# Mutating a minibinder against a HEAT repeat protein

A tryptophan on one of the target's helices offers its broad indole ring to the binder, with leucine, phenylalanine and several basic side chains around it. The target is a HEAT repeat domain-containing protein from Planctomycetota, possibly a single domain of it, and the binder is a 68-residue minibinder. All structures and outcomes here are computed, not measured.

Target sequence: MESERRILSGREKDEAAIRLLEKLQEQLRSSDASNRRRAAFNLSWMQEDGLEILKSALFGNDHITTKNAAAYGLRKMGGRMKKMALEVLKEGLKHRDSSTKQVSRNALQLLGQKVPAGSAPQKQAAKKPRIREISHERRPRVRMDTRRGIGTRRMR

Starting binder: SKRKRRRFLRLIRRFVRSIIKSGGDISEDALYDFADLAIDFYYKYGDEELFEMAMAILYELKRYRRRR

Predicted structure:
């Protein structure tokens, strides 16, 4: 299939590529799981540019939901990118951040890869996480007070 | 401009129809060739909507293939 190259100027073409990659990178941080997964899937088709963004999201300081989406995208990379995506996931097993390690391990298990014994397989972590939603809020300082006001039905 | 977009849309439809007709028997390499065309088209023309459409089609095609 033949297409005409350079219909856009070089500067305009660079801007379009940058804009798309920035949009996808931002979508990886969306609070909506469907948006995160879609962005990761789109990036999985974008060869080295997509690999770089997925790798940065997996190894960066992003929330675990973004890291999960990045790992999903890496799992979906195929063709000539598959080997490199697998290497990124294996590198994640050695990453110092525990979320990155956990996400990378889960992704490798879903791909049927052997996971080195150094990574704890995640089973049904019954309730290990803080089941409570107070995870990392801004600590608006609602300390004990909230605990007491459980008058729940109240009306608040 | 719009003529190139329409030609590319026809290629997409023809590609999808051929995969459905073959019962999803198409190689992953062919999917990547299509993705390369869509990405190259976006790189040349900057059409975000067409790019997202092509990616959605790739998503459906990958799901349609019963690669077991």
């Amino acid at each position: 299939m033949e297409s005409e190259r350079r219909i856009l100027s070089g500067r305009e073409k660079d801007e379009a590529a940058i804009r798309l990659l920035e949009k996808l990178q931002e979508q990886l941080r969306s609070s909506d799981a469907s948006n995160r997964r879609r962005a990761a899937f789109n990036l999985s088709w974008m060869q080295e540019d997509g690999l770089e963004i997925l790798k940065s999201a997996l190894f960066g300081n992003d929330h675990i939901t973004t890291k999960n989406a990045a790992a999903y995208g890496l799992r979906k990379m195929g063709g000539r990118m598959k080997k490199m995506a697998l290497e990124v996931l294996k590198e994640g097993l050695k990453h110092r951040d525990s979320s990155t390690k956990q996400v990378s391990r889960n992704a490798l298990q879903l791909l049927g890869q052997k996971v080195p014994a150094g990574s704890a397989p995640q089973k049904q972590a019954a309730k290990k996480p803080r089941i409570r939603e107070i995870s990392h809020e801004r600590r608006p300082r609602v300390r004990m007070d909230t605990r007491r006001g459980i008058g729940t039905r109240r009306m608040r | 401009s719009k003529r190139k977009r329409r030609r590319f849309l026809r290629l997409i439809r023809r590609f999808v129809r051929s995969i459905i007709k073959s019962g999803g028997d198409i190689s992953e390499d062919a999917l990547y060739d299509f993705a390369d065309l869509a990405i190259d088209f976006y790189y040349k023309y900057g059409d975000e909507e067409l790019f997202e459409m092509a990616m959605a089609i790739l998503y459906e095609l990958k799901r349609y293939r019963r690669r077991r």

The starting binder meets that tryptophan, target Trp45, with its second and third helices. Each design makes one mutation in the running best, the highest-ranked binder so far.

## Leu31 to Val

Binder Leu31, in helix 2, rests against target Trp45. The predicted affinity with valine roughly equals that of the running best, so leucine stays. Valine still reaches Trp45 in a shifted pose, while binder Tyr32 loses a hydrogen bond and binder Ile39 gains contact with the ring. These changes may offset each other.

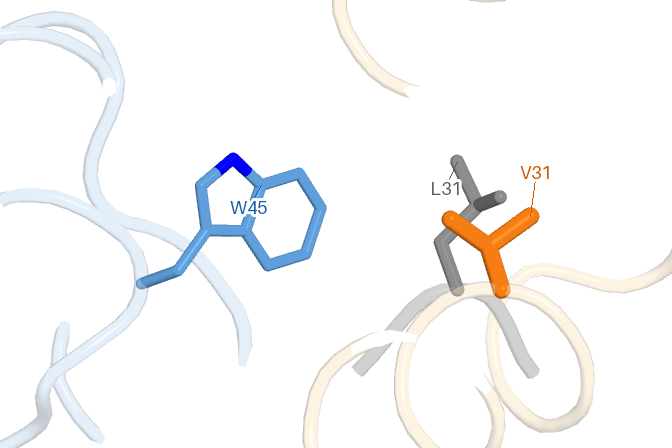
Leu31 to Val beside target Trp45, with the old side chain in gray, the new one in orange and the target in blue. Here and below, any dashes link polar atoms that lie close in one sampled model; some don't hold up in repeat predictions, and the text doesn't count them.

## Leu58 to Glu

Binder Leu58 meets target Trp45 from helix 3. The predicted outcome of glutamate here is a loss of affinity, and leucine is kept. No reliable pose emerges, but placing a charge against the indole probably costs both hydration and nonpolar packing.

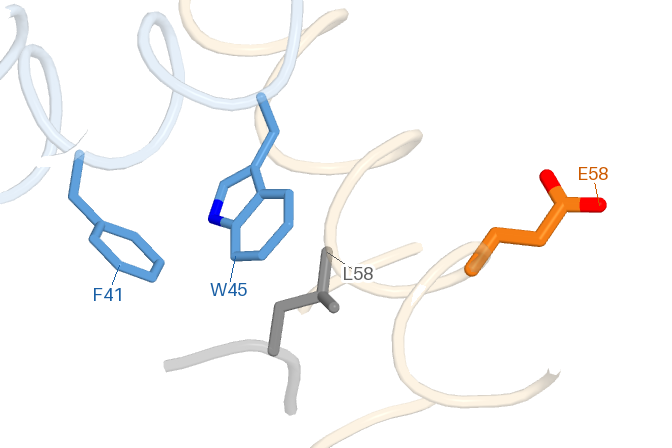
Leu58 to Glu, overlaid on the earlier pose, with target Phe41 and Trp45.

## Phe51 to Leu

Binder Phe51, in helix 3, lies against target Leu20. Leucine likely makes the binder looser than the running best and is not adopted. The variant cannot be placed with confidence; the smaller side chain may leave this hydrophobic patch underfilled.

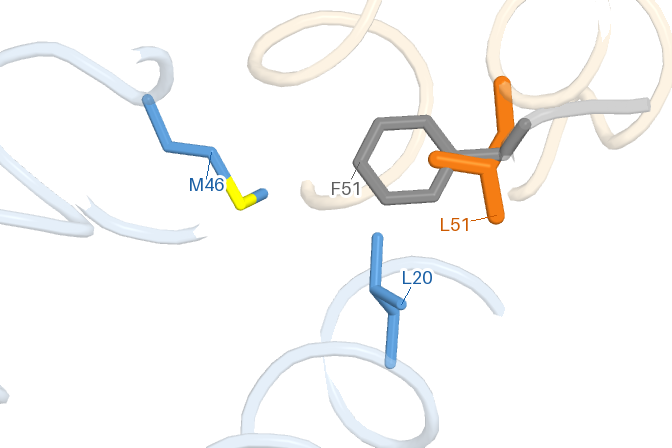
Phe51 to Leu, overlaid on the earlier pose, with target Leu20 and Met46.

## Arg66 to Glu

Binder Arg66, near the end of helix 3, has no consistent contact with the target. Predicted affinity improves with glutamate, and this design becomes the running best. Glu66 has no steady partner either, so contacts do not explain the gain. A less positive tail may sit more comfortably near a basic target.

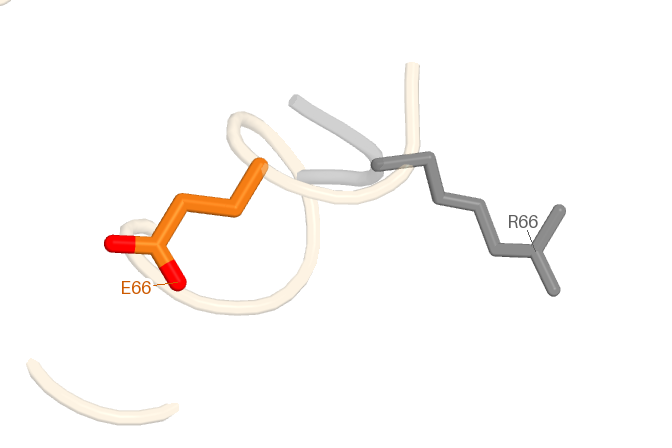
Arg66 to Glu, with no target residue close enough to draw.

## Asp36 to Ile

Binder Asp36, in helix 2, forms a hydrogen bond with target Gln47. The bottom line on isoleucine is far poorer predicted binding, so aspartate stays. There is no dependable pose to inspect, though a hydrocarbon side chain cannot supply that bond.

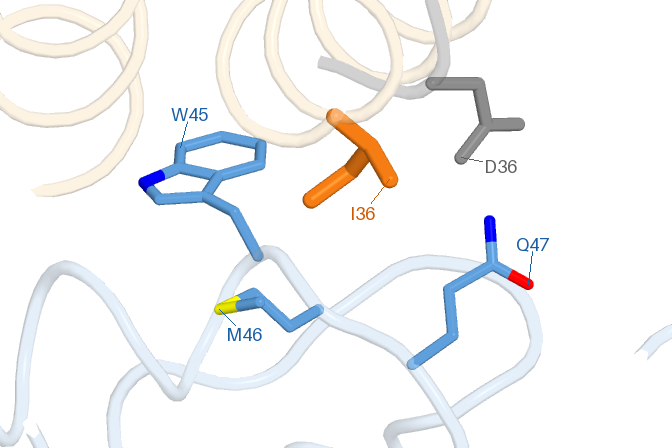
Asp36 to Ile, overlaid on the earlier pose, with target Trp45, Met46 and Gln47.

## Asp36 to His

The same binder aspartate, partner of target Gln47, now becomes histidine. The computed affinity trails that of the running best by a wide margin, and the mutation is dropped. The pose is again uncertain. Since histidine can form hydrogen bonds, polarity alone seems insufficient, and aspartate's small size or negative charge may be what matters.

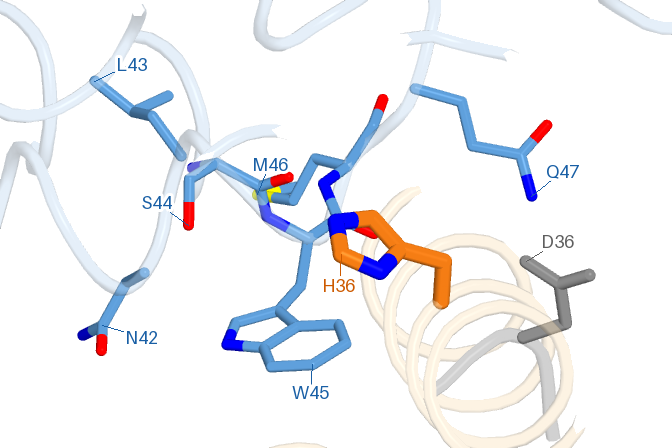
Asp36 to His, overlaid on the earlier pose, with target Asn42 through Gln47.

## Tyr32 to Arg

Binder Tyr32, in helix 2, lies against target Trp45 and Gly78 and hydrogen-bonds to the backbone of target Ser44 and Gly78. The prediction for arginine is a large gain of affinity, making this the running best. In a shifted pose, Arg32 packs against Trp45 and bonds to its backbone, while binder Glu28 leaves Gly78. Arginine's long stem and hydrogen-bonding tip plausibly let it engage both parts of the tryptophan.

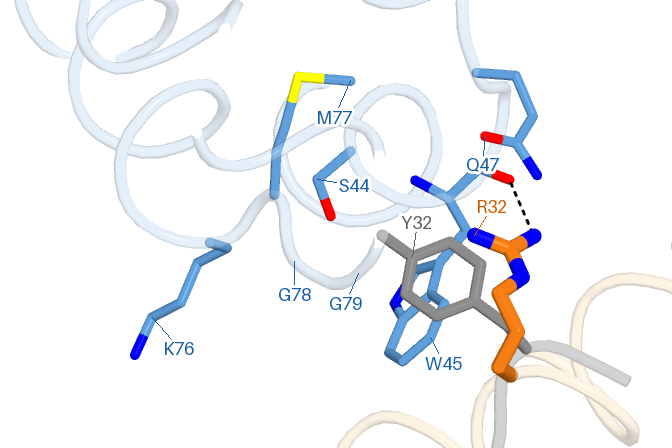
Tyr32 to Arg, with target residues including Ser44, Trp45 and Gly78.

## Arg32 to Thr

Binder Arg32 now holds both the ring and the backbone of target Trp45. Threonine is expected to make a far looser binder, so arginine is carried forward. Thr32 only grazes Trp45 and lacks the hydrogen bond, suggesting that this position needs reach.

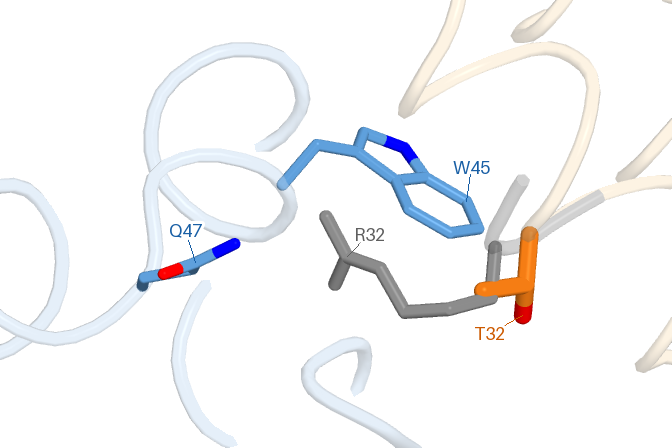
Arg32 to Thr, with target Trp45 and Gln47.

## Glu28 to Lys

Binder Glu28, in helix 2, just brushes target Trp45. Predicted affinity is essentially unaltered by lysine, and glutamate stays. Lys28 makes no lasting contact, so the position is probably too peripheral for its charge to matter.

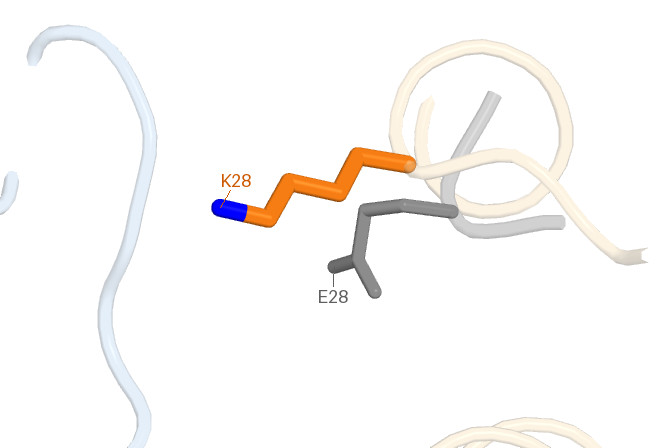
Glu28 to Lys, with the old binder overlaid on the new pose and no target residue near enough to draw.

## Lys44 to Leu

Binder Lys44, in helix 2, lightly touches target Ile7 and Leu8. For leucine, the computed verdict is poorer binding, and lysine is retained. Leu44 makes only glancing contact with target Lys13. Such faint contacts explain little, though a hydrophobic side chain may be ill suited to this edge.

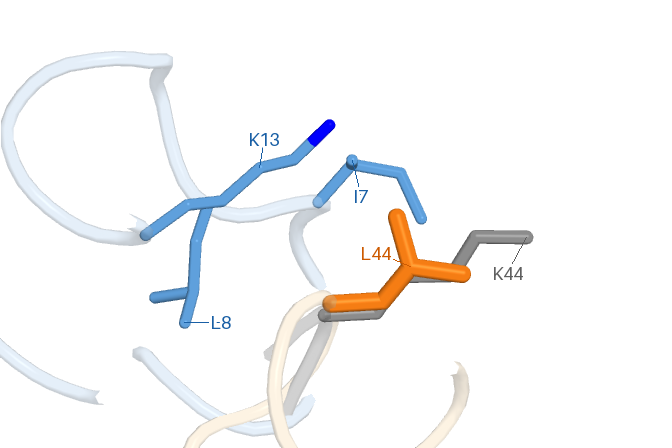
Lys44 to Leu, with target Ile7, Leu8 and Lys13.

## Lys62 to Asp

Binder Lys62, in helix 3, lies against target Phe41 and Trp45 and hydrogen-bonds to the backbone of target Lys76. The predicted affinity conferred by aspartate far exceeds that of the running best, which this design replaces. Asp62 contacts Phe41 and forms a salt bridge with Lys76, and binder Tyr59 gains packing against target Arg37 and Arg38. Turning a pair of like charges into an attractive one is the likely reason.

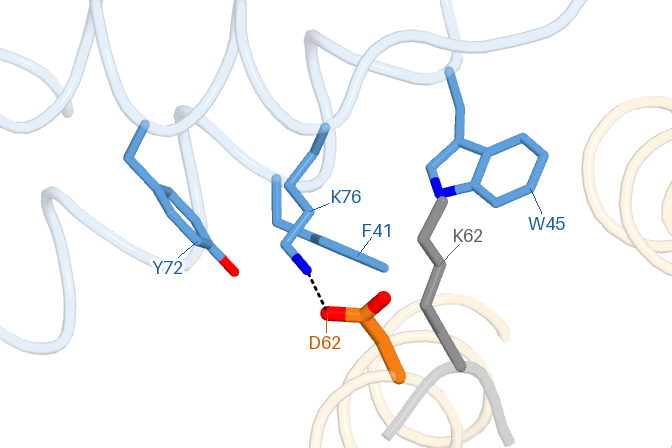
Lys62 to Asp, with target Phe41, Trp45, Tyr72 and Lys76.

## Lys44 to Glu

In the running best, binder Lys44 has no stable target partner. Glutamate brings no appreciable change in predicted affinity, so lysine remains. Glu44 settles against target Leu8 without evident benefit. Taken with the leucine design, this suggests that being polar matters more here than the sign of the charge.

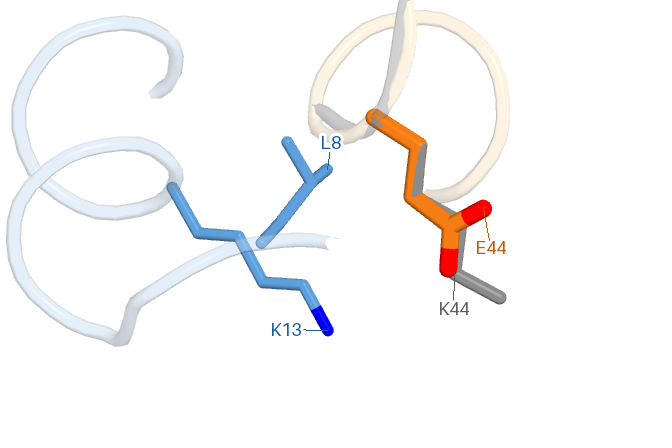
Lys44 to Glu, with the old binder overlaid on the new pose, beside target Leu8 and Lys13.

## Glu48 to Met

Binder Glu48, in helix 3, forms a salt bridge with target Lys23. Methionine is modelled to make the binder neither tighter nor looser, and glutamate is kept. Met48 lies against target Leu20 and Lys23, apparently trading the charge pair for packing of similar worth.

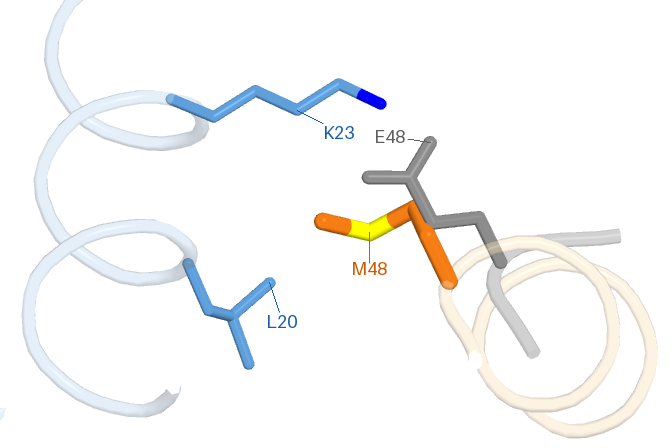
Glu48 to Met, with target Leu20 and Lys23.

## Ala56 to Gly

Binder Ala56, in helix 3, scarcely reaches target Arg38. With glycine, computed affinity is about unaltered, and alanine stays. The pose shifts, the faint contact persists, and binder Glu52 gains a backbone hydrogen bond to Arg38. That bond may compensate for glycine's low helix propensity.

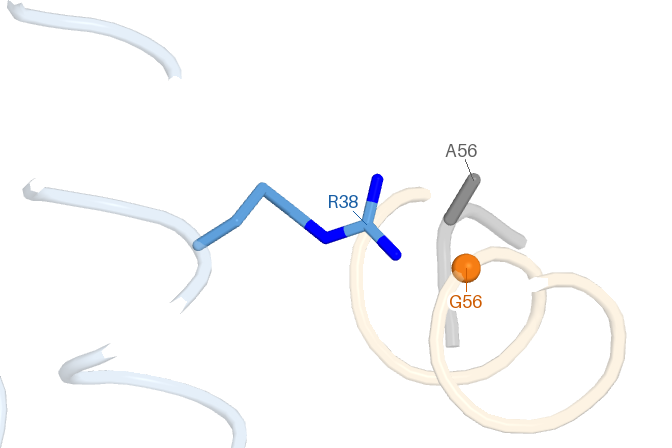
Ala56 to Gly, with target Arg38.

## Ala35 to Tyr

Binder Ala35, in helix 2, sits against target Trp45. Tyrosine comes out with far poorer predicted binding and is discarded. It still contacts Trp45, but the pose moves and binder Ile39 loses the ring. The extra bulk probably keeps the helix from seating closely.

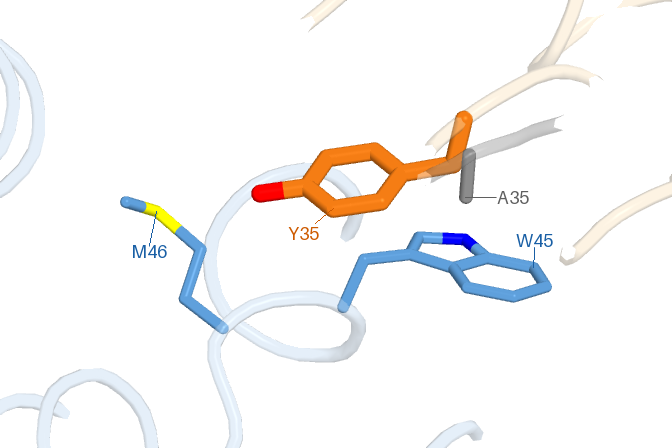
Ala35 to Tyr, with target Trp45 and Met46.

## Tyr43 to Leu

Binder Tyr43, in helix 2, covers target Ala16 and Ala17. The predicted affinity with leucine trails that of the running best, so tyrosine stays. Leu43 reaches only Ala17, which suggests that a broad ring better spans the shallow surface these alanines present.

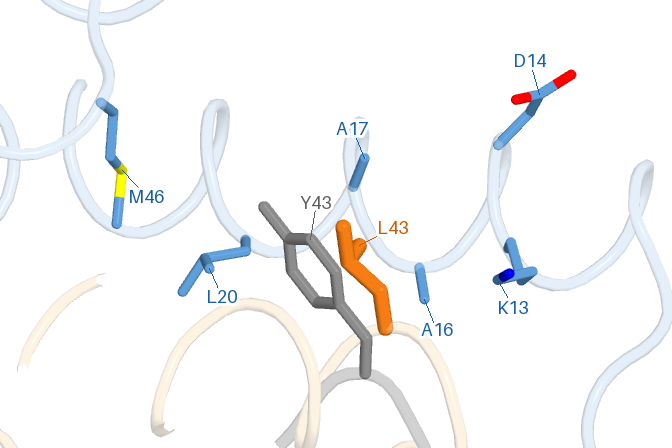
Tyr43 to Leu, with target residues including Ala16, Ala17 and Leu20.

## The resulting binder

The best design overall carries Tyr32 to Arg, Lys62 to Asp and Arg66 to Glu. It is predicted to bind far better than the starting binder, and its interface is modelled with confidence.

Final binder: SKRKRRRFLRLIRRFVRSIIKSGGDISEDALRDFADLAIDFYYKYGDEELFEMAMAILYELDRYRERR

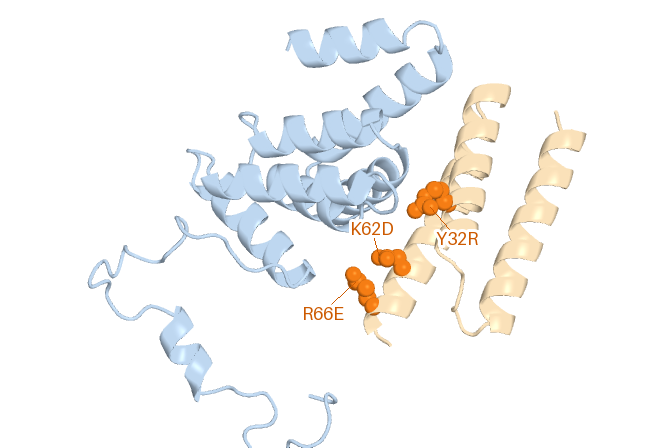
The final complex, with the target in pale blue, the binder in pale orange and the side chains that differ from the start as orange spheres.

## What the target wants from a binder

The predictions favor a close nonpolar cradle for target Trp45, built from binder Leu31, Ala35, Ile39, Met55 and Leu58 and joined by Arg32. Position 35 does better small, position 58 does better nonpolar, and position 32 prefers arginine to tyrosine or threonine. Over target Ala16, Ala17 and Leu20 lie binder Tyr42, Tyr43 and Phe51, and the rings at 43 and 51 both outperform leucine.

Acidic residues are favored toward the end of helix 3. In the final model, binder Asp62 pairs with target Lys76, and binder Glu66, initially without a partner, pairs with target Arg75 and Lys76. Nearby, binder Tyr59 engages target Arg37, Arg38 and Phe41, though no mutation tests it. Binder Asp36 is also worth keeping, although it is not among the final contacts.

Binder positions 28, 31, 48 and 56 tolerate the substitutions tried. The predictions argue against bulk or charge in the nonpolar part of the cradle, a short side chain at 32, smaller replacements for the rings at 43 and 51, and leucine in place of a charged residue at 44.